# A minibinder against a Eubacteriales protein adenylyltransferase

The target is a protein adenylyltransferase from Eubacteriales.

Target sequence: MDKVYCYPDTSVLKNKLDIHDKDQLITAETSLVAVRLYQLQKNPIRGSFDYDHLRHIHHYIFQDLYSWAEKTRTVNIAKTNLFCLVQFIPGYAESIFPAYYNDCMRAKDCPKEFIHIFTGHYADLNALHPFREGNGRSQREFAREICVKCGYAFDLRHTNHEEILLASIESLDSGSNASLEAIFKKCIKPLS

Starting binder: MKVRVSMEQWAKIHERVKKDKFVEGKYLVFRVKDENGKRQLLKVAVKDGYAYLIGSESLIKEFL

Predicted complex (target, then binder):
Amino acid sequence: MDKVYCYPDTSVLKNKLDIHDKDQLITAETSLVAVRLYQLQKNPIRGSFDYDHLRHIHHYIFQDLYSWAEKTRTVNIAKTNLFCLVQFIPGYAESIFPAYYNDCMRAKDCPKEFIHIFTGHYADLNALHPFREGNGRSQREFAREICVKCGYAFDLRHTNHEEILLASIESLDSGSNASLEAIFKKCIKPLS
Amino acid sequence: MKVRVSMEQWAKIHERVKKDKFVEGKYLVFRVKDENGKRQLLKVAVKDGYAYLIGSESLIKEFL
């Protein structure tokens, strides 16, 4: 039970709407987040593709719901295995973001190499998981913006939530990015 | 009255109504004033890439 981010004796995240019911919070989040994601697709956050850029994306998506939007989490979190431990987040973030943008830009002229390089960096950011919630949606918008900057569309209509989830678990647990890369081969296409 | 609108239309409506909201059942509900100053409720659910709006006929017509 998370006493920092949740209402007492619940698993419901503290929120700006003072919603204490989990299903009602999901309802609000679904509707409010959808608007913000649509707006980002039309007018992306401008930035340097560093951690601050990801934080600005997270703030934009979750600003209606969470006062902790954009803030690095102060509790450890897990799916099947732990994500980056809180004490290591600053150092890991400093190491992964510069490589992500620069390596993707260097590989952009060869789609096969771009997708391979991009997949590895996507997996590294997934393992970082720096926010209490909303990491997937923020990471995917960040990833979409990297792709567009490099001349690629990032079209998630060629996959679904379950496929991405299972591939992400495989990556985190085993270190194999094969399933993620297969998904991204379907989703990443040259813009022109 | 219940209508389905695109996410583009919903994003525009949201900018007009976003301040005063709560949740009731399966809906995000906005407290709005219509063109005559009357207090009304606009209920919204987002599903499958569309927004479903529920409200009085006069209020819905203001947005369409």

All structures and binding outcomes here are computed predictions, and none has been tested by experiment.

## The contacts at target Gln39, Ile19 and Leu32

The first mutant combines Glu15Asn, in the binder's first helix, with Val23Asn, in its second strand. The predicted complex appears less stable than that of the starting design, which remains the incumbent. There, Glu15 hydrogen-bonds to target Gln39, while Val23 nestles among target Ile19, Gln24, Thr27 and Ala28. The mutant cannot be placed reliably on the target, so there are no new contacts to read. Asparagine is shorter than glutamate and far more polar than valine, so it could plausibly fall short at one site and be awkward to bury at the other. The paired replacements leave open which matters.

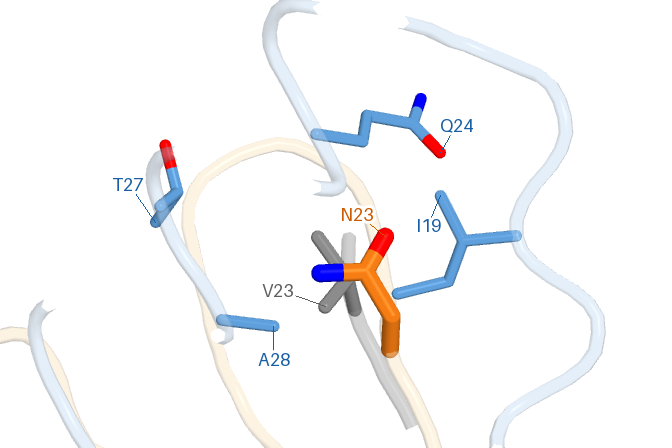
Val23Asn beside target Ile19, Gln24, Thr27 and Ala28, with the old side chain gray, the new one orange and target residues blue, as in all the close-ups. In every panel, a dashed line is a polar contact in that particular model; the discussion ignores those that don't recur across predictions.

With Leu28Met, on the binder's third strand, the modelled grip on the target is about as tight as before. Leucine lies against target Ser31 and Leu32, and methionine keeps those contacts while also reaching target Ala28. Both side chains are hydrophobic and similar in volume, and the extra reach of the more flexible one seems to buy little. The incumbent keeps its leucine.

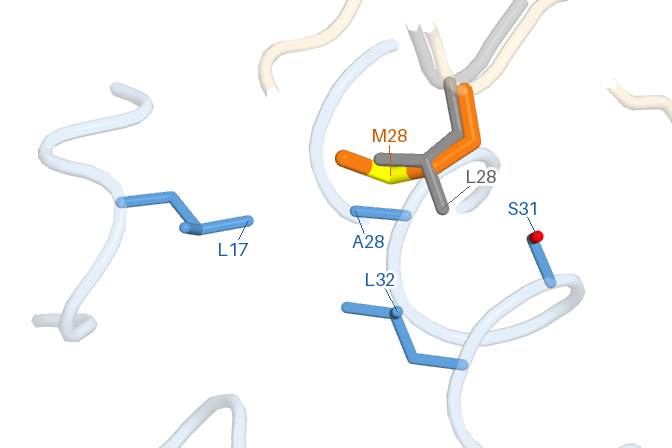
Leu28Met with target Leu17, Ala28, Ser31 and Leu32.

## The binder helix against target Val35 and Tyr38

The next mutant pairs Trp10Tyr in the helix with Leu41Asn on the fourth strand, and predicted affinity goes up. Tyrosine rests against target Val35 just as tryptophan does, and binder position 41 makes no consistent contact with the target as either leucine or asparagine. The new contact appears elsewhere, between binder Val46 and target Ala34. A smaller ring at position 10 may let the binder settle a little differently, but neither replacement is tested alone, so the gain belongs to the pair. Both are carried forward.

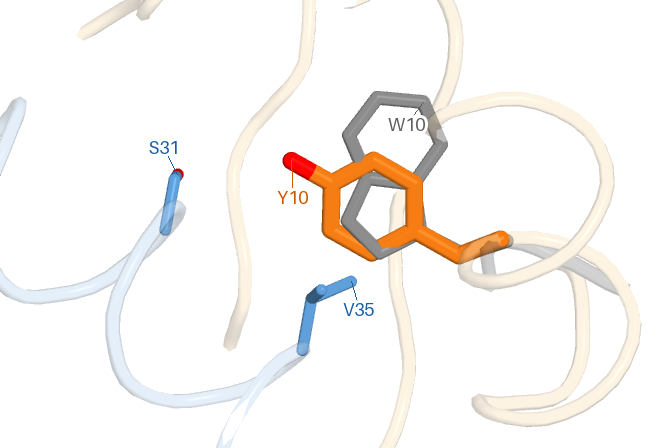
Trp10Tyr with target Ser31 and Val35.

Carrying Ala11Ser, one residue further along the helix, the modelled complex appears more stable than the incumbent. Alanine simply sits against the ring of target Tyr38. Serine preserves that contact and adds a hydrogen bond to target Gln39. The likely advantage is that a hydroxyl takes up very little extra room and here has a polar partner within reach. Ser11 joins the incumbent.

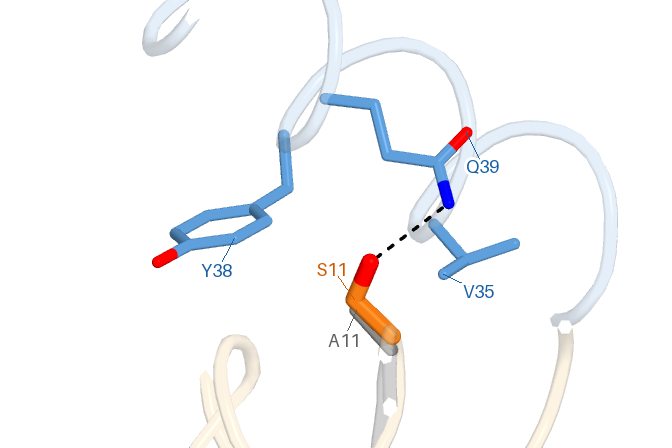
Ala11Ser with target Val35, Tyr38 and Gln39.

## The binder strands over target Leu17 and Leu32

With Lys21Ser on the second strand and Leu28Ala on the third, the predicted grip is far looser than before. In the incumbent, Lys21 lies along target Leu17 and Leu32, a reminder that lysine offers a stretch of hydrocarbon as well as a charge. Binder Leu28 covers target Ala28, Ser31 and Leu32. With both side chains cut short, no trustworthy binding arrangement emerges. Stripping away so much nonpolar surface around target Leu32 is a reasonable explanation, although the damage cannot be divided between the replacements. Neither is kept.

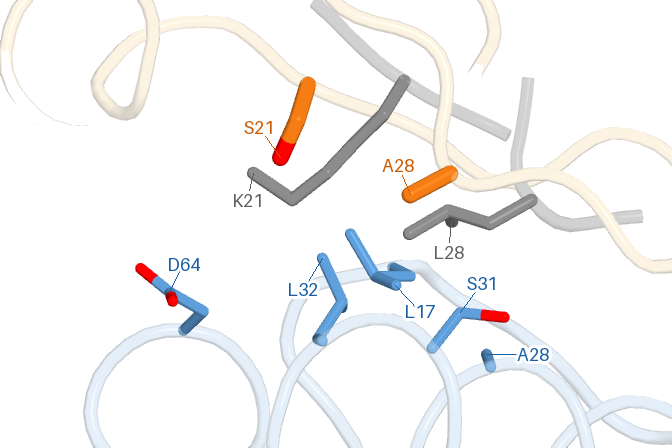
Leu28Ala and Lys21Ser with target Leu17, Ala28, Ser31, Leu32 and Asp64.

Another mutant takes the same positions, this time as Lys21Arg and Leu28Ile, and predicted affinity goes down. Arginine still touches target Leu17 and forms a hydrogen bond to the backbone of target Asp64, but it leaves Leu32. Isoleucine meets the same target residues as leucine. Elsewhere, binder Tyr10 gains a hydrogen bond to target Ser31, while binder Val46 loses contact with target Ala34. The new polar bonds apparently do not repay the lost packing, though again neither replacement can be singled out. Lys21 and Leu28 stay.

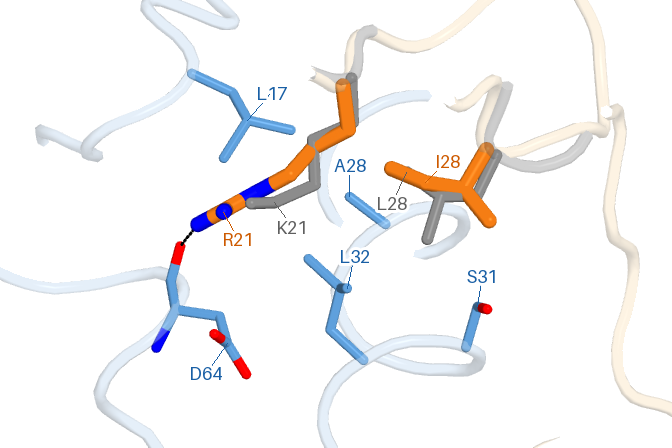
Leu28Ile and Lys21Arg with target Leu17, Ala28, Ser31, Leu32 and Asp64.

## The helix face from target Tyr38 to Arg36

Glu8Tyr, near the start of the binder helix, gives a predicted complex that appears less stable than the incumbent. The glutamate side chain leans against target Tyr38, whereas the new tyrosine only grazes it. One might expect neighbouring aromatic rings to stack, but that requires the right spacing and orientation, which this position does not seem to supply. Glutamate is retained.

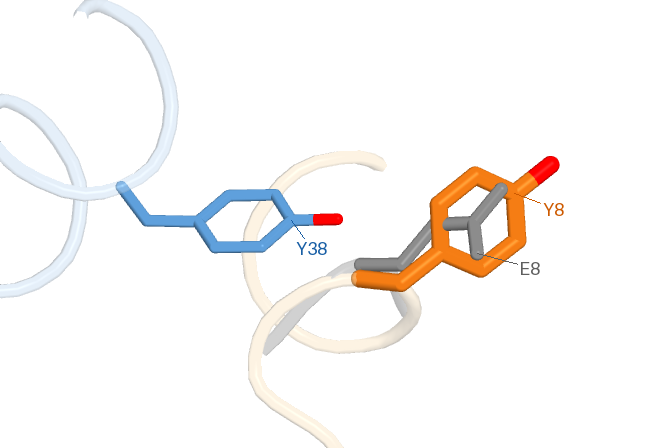
Glu8Tyr with target Tyr38.

The His14Tyr mutant, altered further down the same helix, has a tighter modelled grip than before. Histidine contacts only target Val35. Tyrosine keeps that contact, extends to target Leu32 and hydrogen-bonds to target Asp64. Either the larger ring over these hydrophobic side chains or the new hydrogen bond could account for the gain, and this mutant alone cannot distinguish them. It becomes the incumbent.

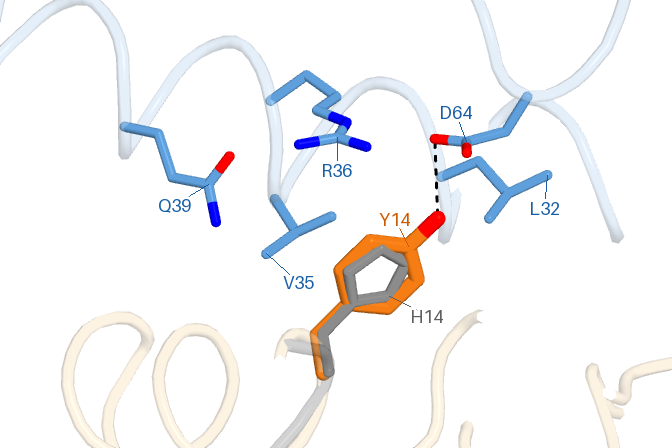
His14Tyr with target Leu32, Val35, Arg36, Gln39 and Asp64.

Tyr14Phe removes just the hydroxyl from that ring, and predicted affinity goes up. The hydrogen bond to target Asp64 disappears, but phenylalanine still covers target Leu32 and Val35 and now lies against Arg36 too. Binder Tyr10 also picks up a hydrogen bond to the backbone of target Ser31. This suggests that the ring is the valuable part of tyrosine here. A hydroxyl must give up its water on entering an interface, and its bond to Asp64 may not cover that cost, or may hold the ring away from its best position. Phe14 is carried forward.

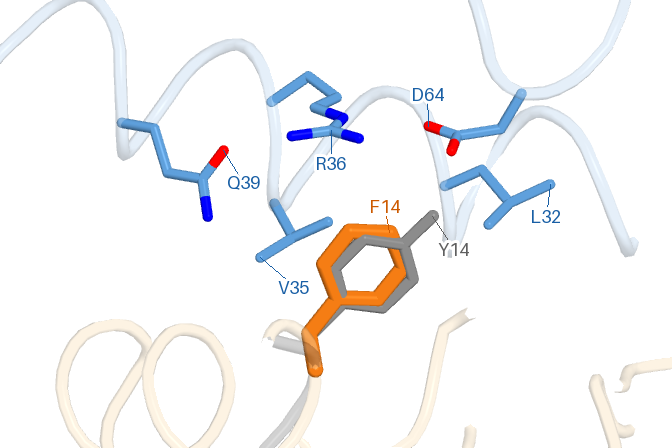
Tyr14Phe with target Leu32, Val35, Arg36, Gln39 and Asp64.

## The loop near target Thr27 and the rings over Val35

Carrying Lys26Gln, in the loop between the binder's second and third strands, the predicted complex appears far less stable than the incumbent. Lys26 only brushes target Thr27, yet the glutamine mutant has no dependable placement on the target. So slight a contact does not explain so large a loss. The positive charge may matter, or the lysine may favor a particular loop shape, but both are conjecture. The replacement is discarded.

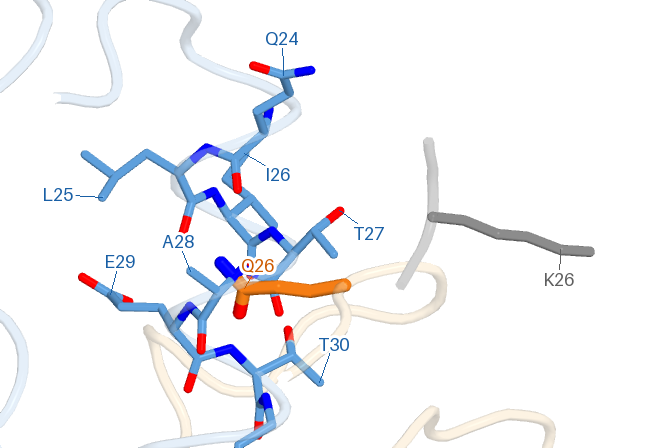
Lys26Gln, with the mutant laid onto the earlier design's pose, beside the target stretch from Gln24 to Ser31, including Thr27.

Back on the helix, Tyr10Phe leaves the modelled grip essentially no tighter or looser than before. Phenylalanine maintains the contact with target Val35 but cannot make tyrosine's hydrogen bond to the backbone of target Ser31. That bond therefore seems to add little on balance, and the ring probably does most of the work. With nothing to choose between them, the incumbent keeps Tyr10.

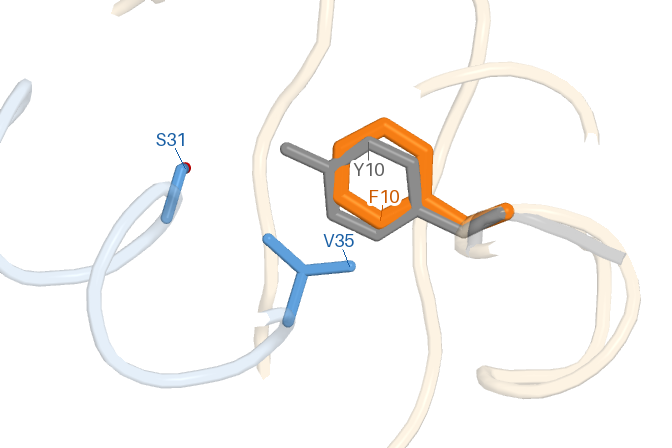
Tyr10Phe with target Ser31 and Val35.

For Phe14Leu, predicted affinity goes down. Leucine still meets target Val35 and Arg36 but no longer reaches Leu32, and binder Lys21 comes away from target Leu17. There are some apparent compensations: binder Glu8 hydrogen-bonds to target Tyr38, and binder Lys18 is no longer close to the similarly charged target Arg36. Binder Tyr10 also exchanges its bond to the backbone of target Ser31 for another with the same residue. Taken with histidine and tyrosine, the result suggests that position 14 is best filled by a side chain both nonpolar and broad enough to span Leu32 and Val35. Phenylalanine stays.

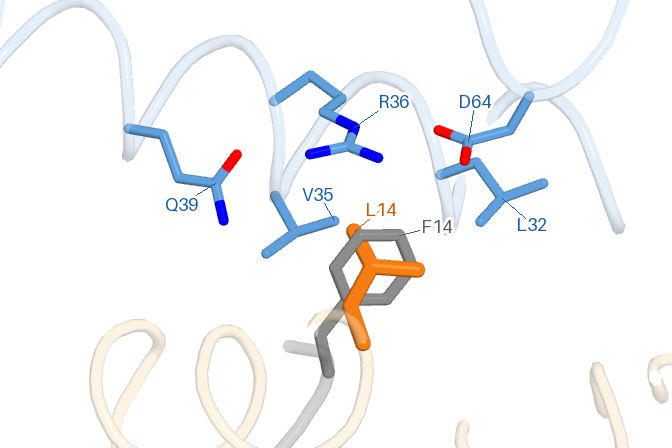
Phe14Leu with target Leu32, Val35, Arg36, Gln39 and Asp64.

## The rim near target Thr27, Arg36 and Ser31

With Tyr27Ile, on the binder's third strand, the modelled complex appears less stable than the incumbent. Tyrosine and isoleucine alike make only glancing contact with target Thr27, so the visible differences lie nearby. Binder Val23 loses its contact with Thr27, while the backbone of binder Gly25 gains a hydrogen bond to target Gln24. The tyrosine may help hold this turn of the sheet in the shape that seats Val23, and it is retained.

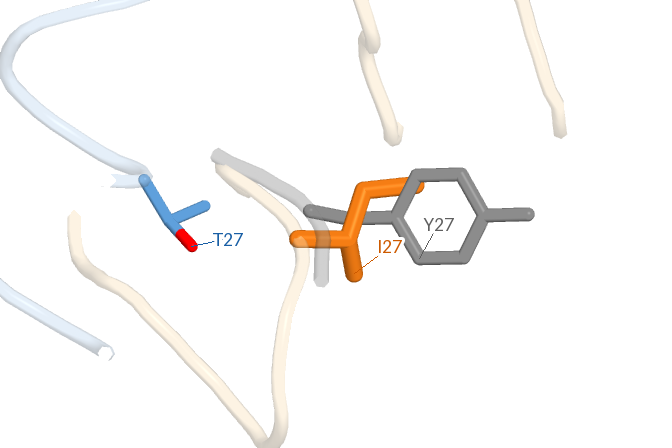
Tyr27Ile with target Thr27.

The predicted grip of the Lys18Arg mutant is much the same as before. Position 18, toward the end of the binder helix, puts a positive charge near target Arg36, and arginine does so just as lysine does. Any repulsion is presumably still there, so this comparison says nothing about what removing the charge would do. The incumbent is unchanged.

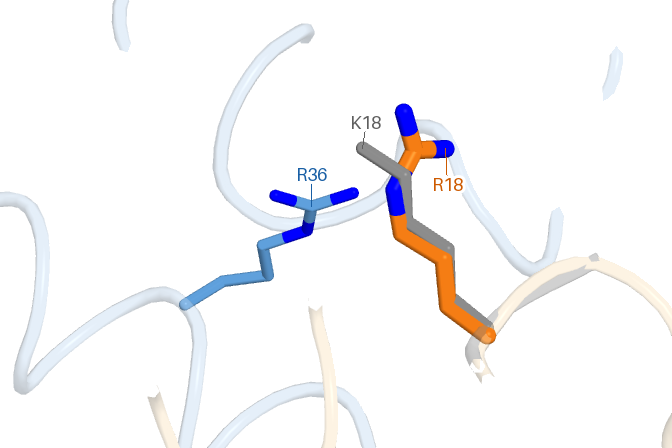
Lys18Arg with target Arg36.

With Val44Phe, on the binder's fourth strand, predicted affinity goes down. Valine makes only marginal contact with target Ser31, and the much larger phenylalanine does no better. The contacts offer no explanation for the loss, although the ring might crowd the binder's own side chains. Valine is kept.

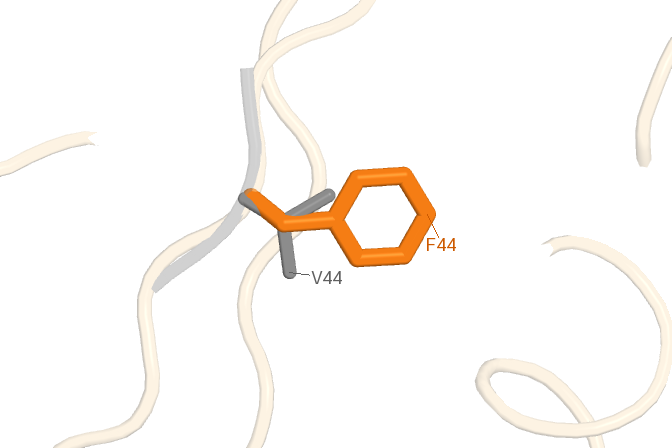
Val44Phe, with no target residue close enough to be drawn.

## What this target wants from a binder

The best design overall carries Trp10Tyr, Ala11Ser, His14Phe (reached by way of tyrosine) and Leu41Asn. It is predicted to bind far better than the starting design, and its interface is modelled with confidence.

Final binder: MKVRVSMEQYSKIFERVKKDKFVEGKYLVFRVKDENGKRQNLKVAVKDGYAYLIGSESLIKEFL

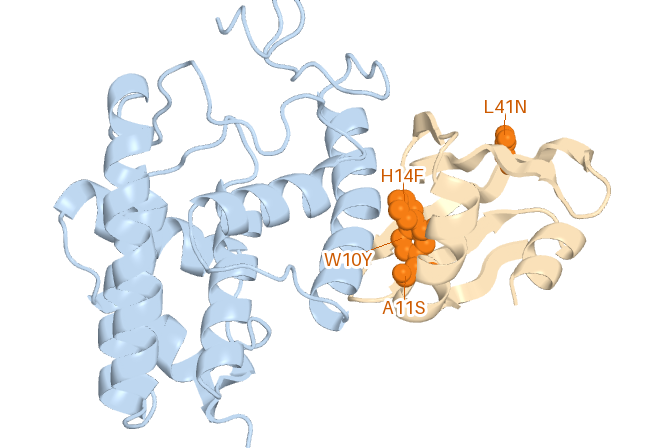
The whole final complex, with the target pale blue, the binder pale orange and the side chains that differ from the start shown as orange spheres.

The predictions favor a binder that covers the hydrophobic face of the target helix, above all Leu32 and Val35, continuing to Ala34 and Tyr38. On the binder helix, position 14 does best with phenylalanine, a broad ring with no polar tip, while position 10 takes tyrosine or phenylalanine about equally well. Met7 lies across target Ala34, Val35 and Tyr38, although it is never varied. Polar groups fit alongside this core: a small serine at position 11 bonds to target Gln39, and Glu15 bonds to Gln39 and forms a salt bridge with Arg36. At position 8, glutamate is preferred to tyrosine.

On the binder's sheet, the models favor keeping the long chain of Lys21 over target Leu17 and Leu32, the compact hydrophobic Val23 beside target Ile19 and Ala28, and leucine or methionine at position 28. The evidence for Glu15, Lys21 and Val23 comes only from paired replacements. Binder Val46 completes the surface against target Ser31 and Ala34.

The predictions argue against shortening the side chains that surround target Leu32, giving up nonpolar packing for an extra hydrogen bond, and adding aromatic bulk at binder positions 8 or 44. They also favor leaving binder Lys26 and Tyr27 in place, since replacing either proves costly in the models even though both hardly meet the target.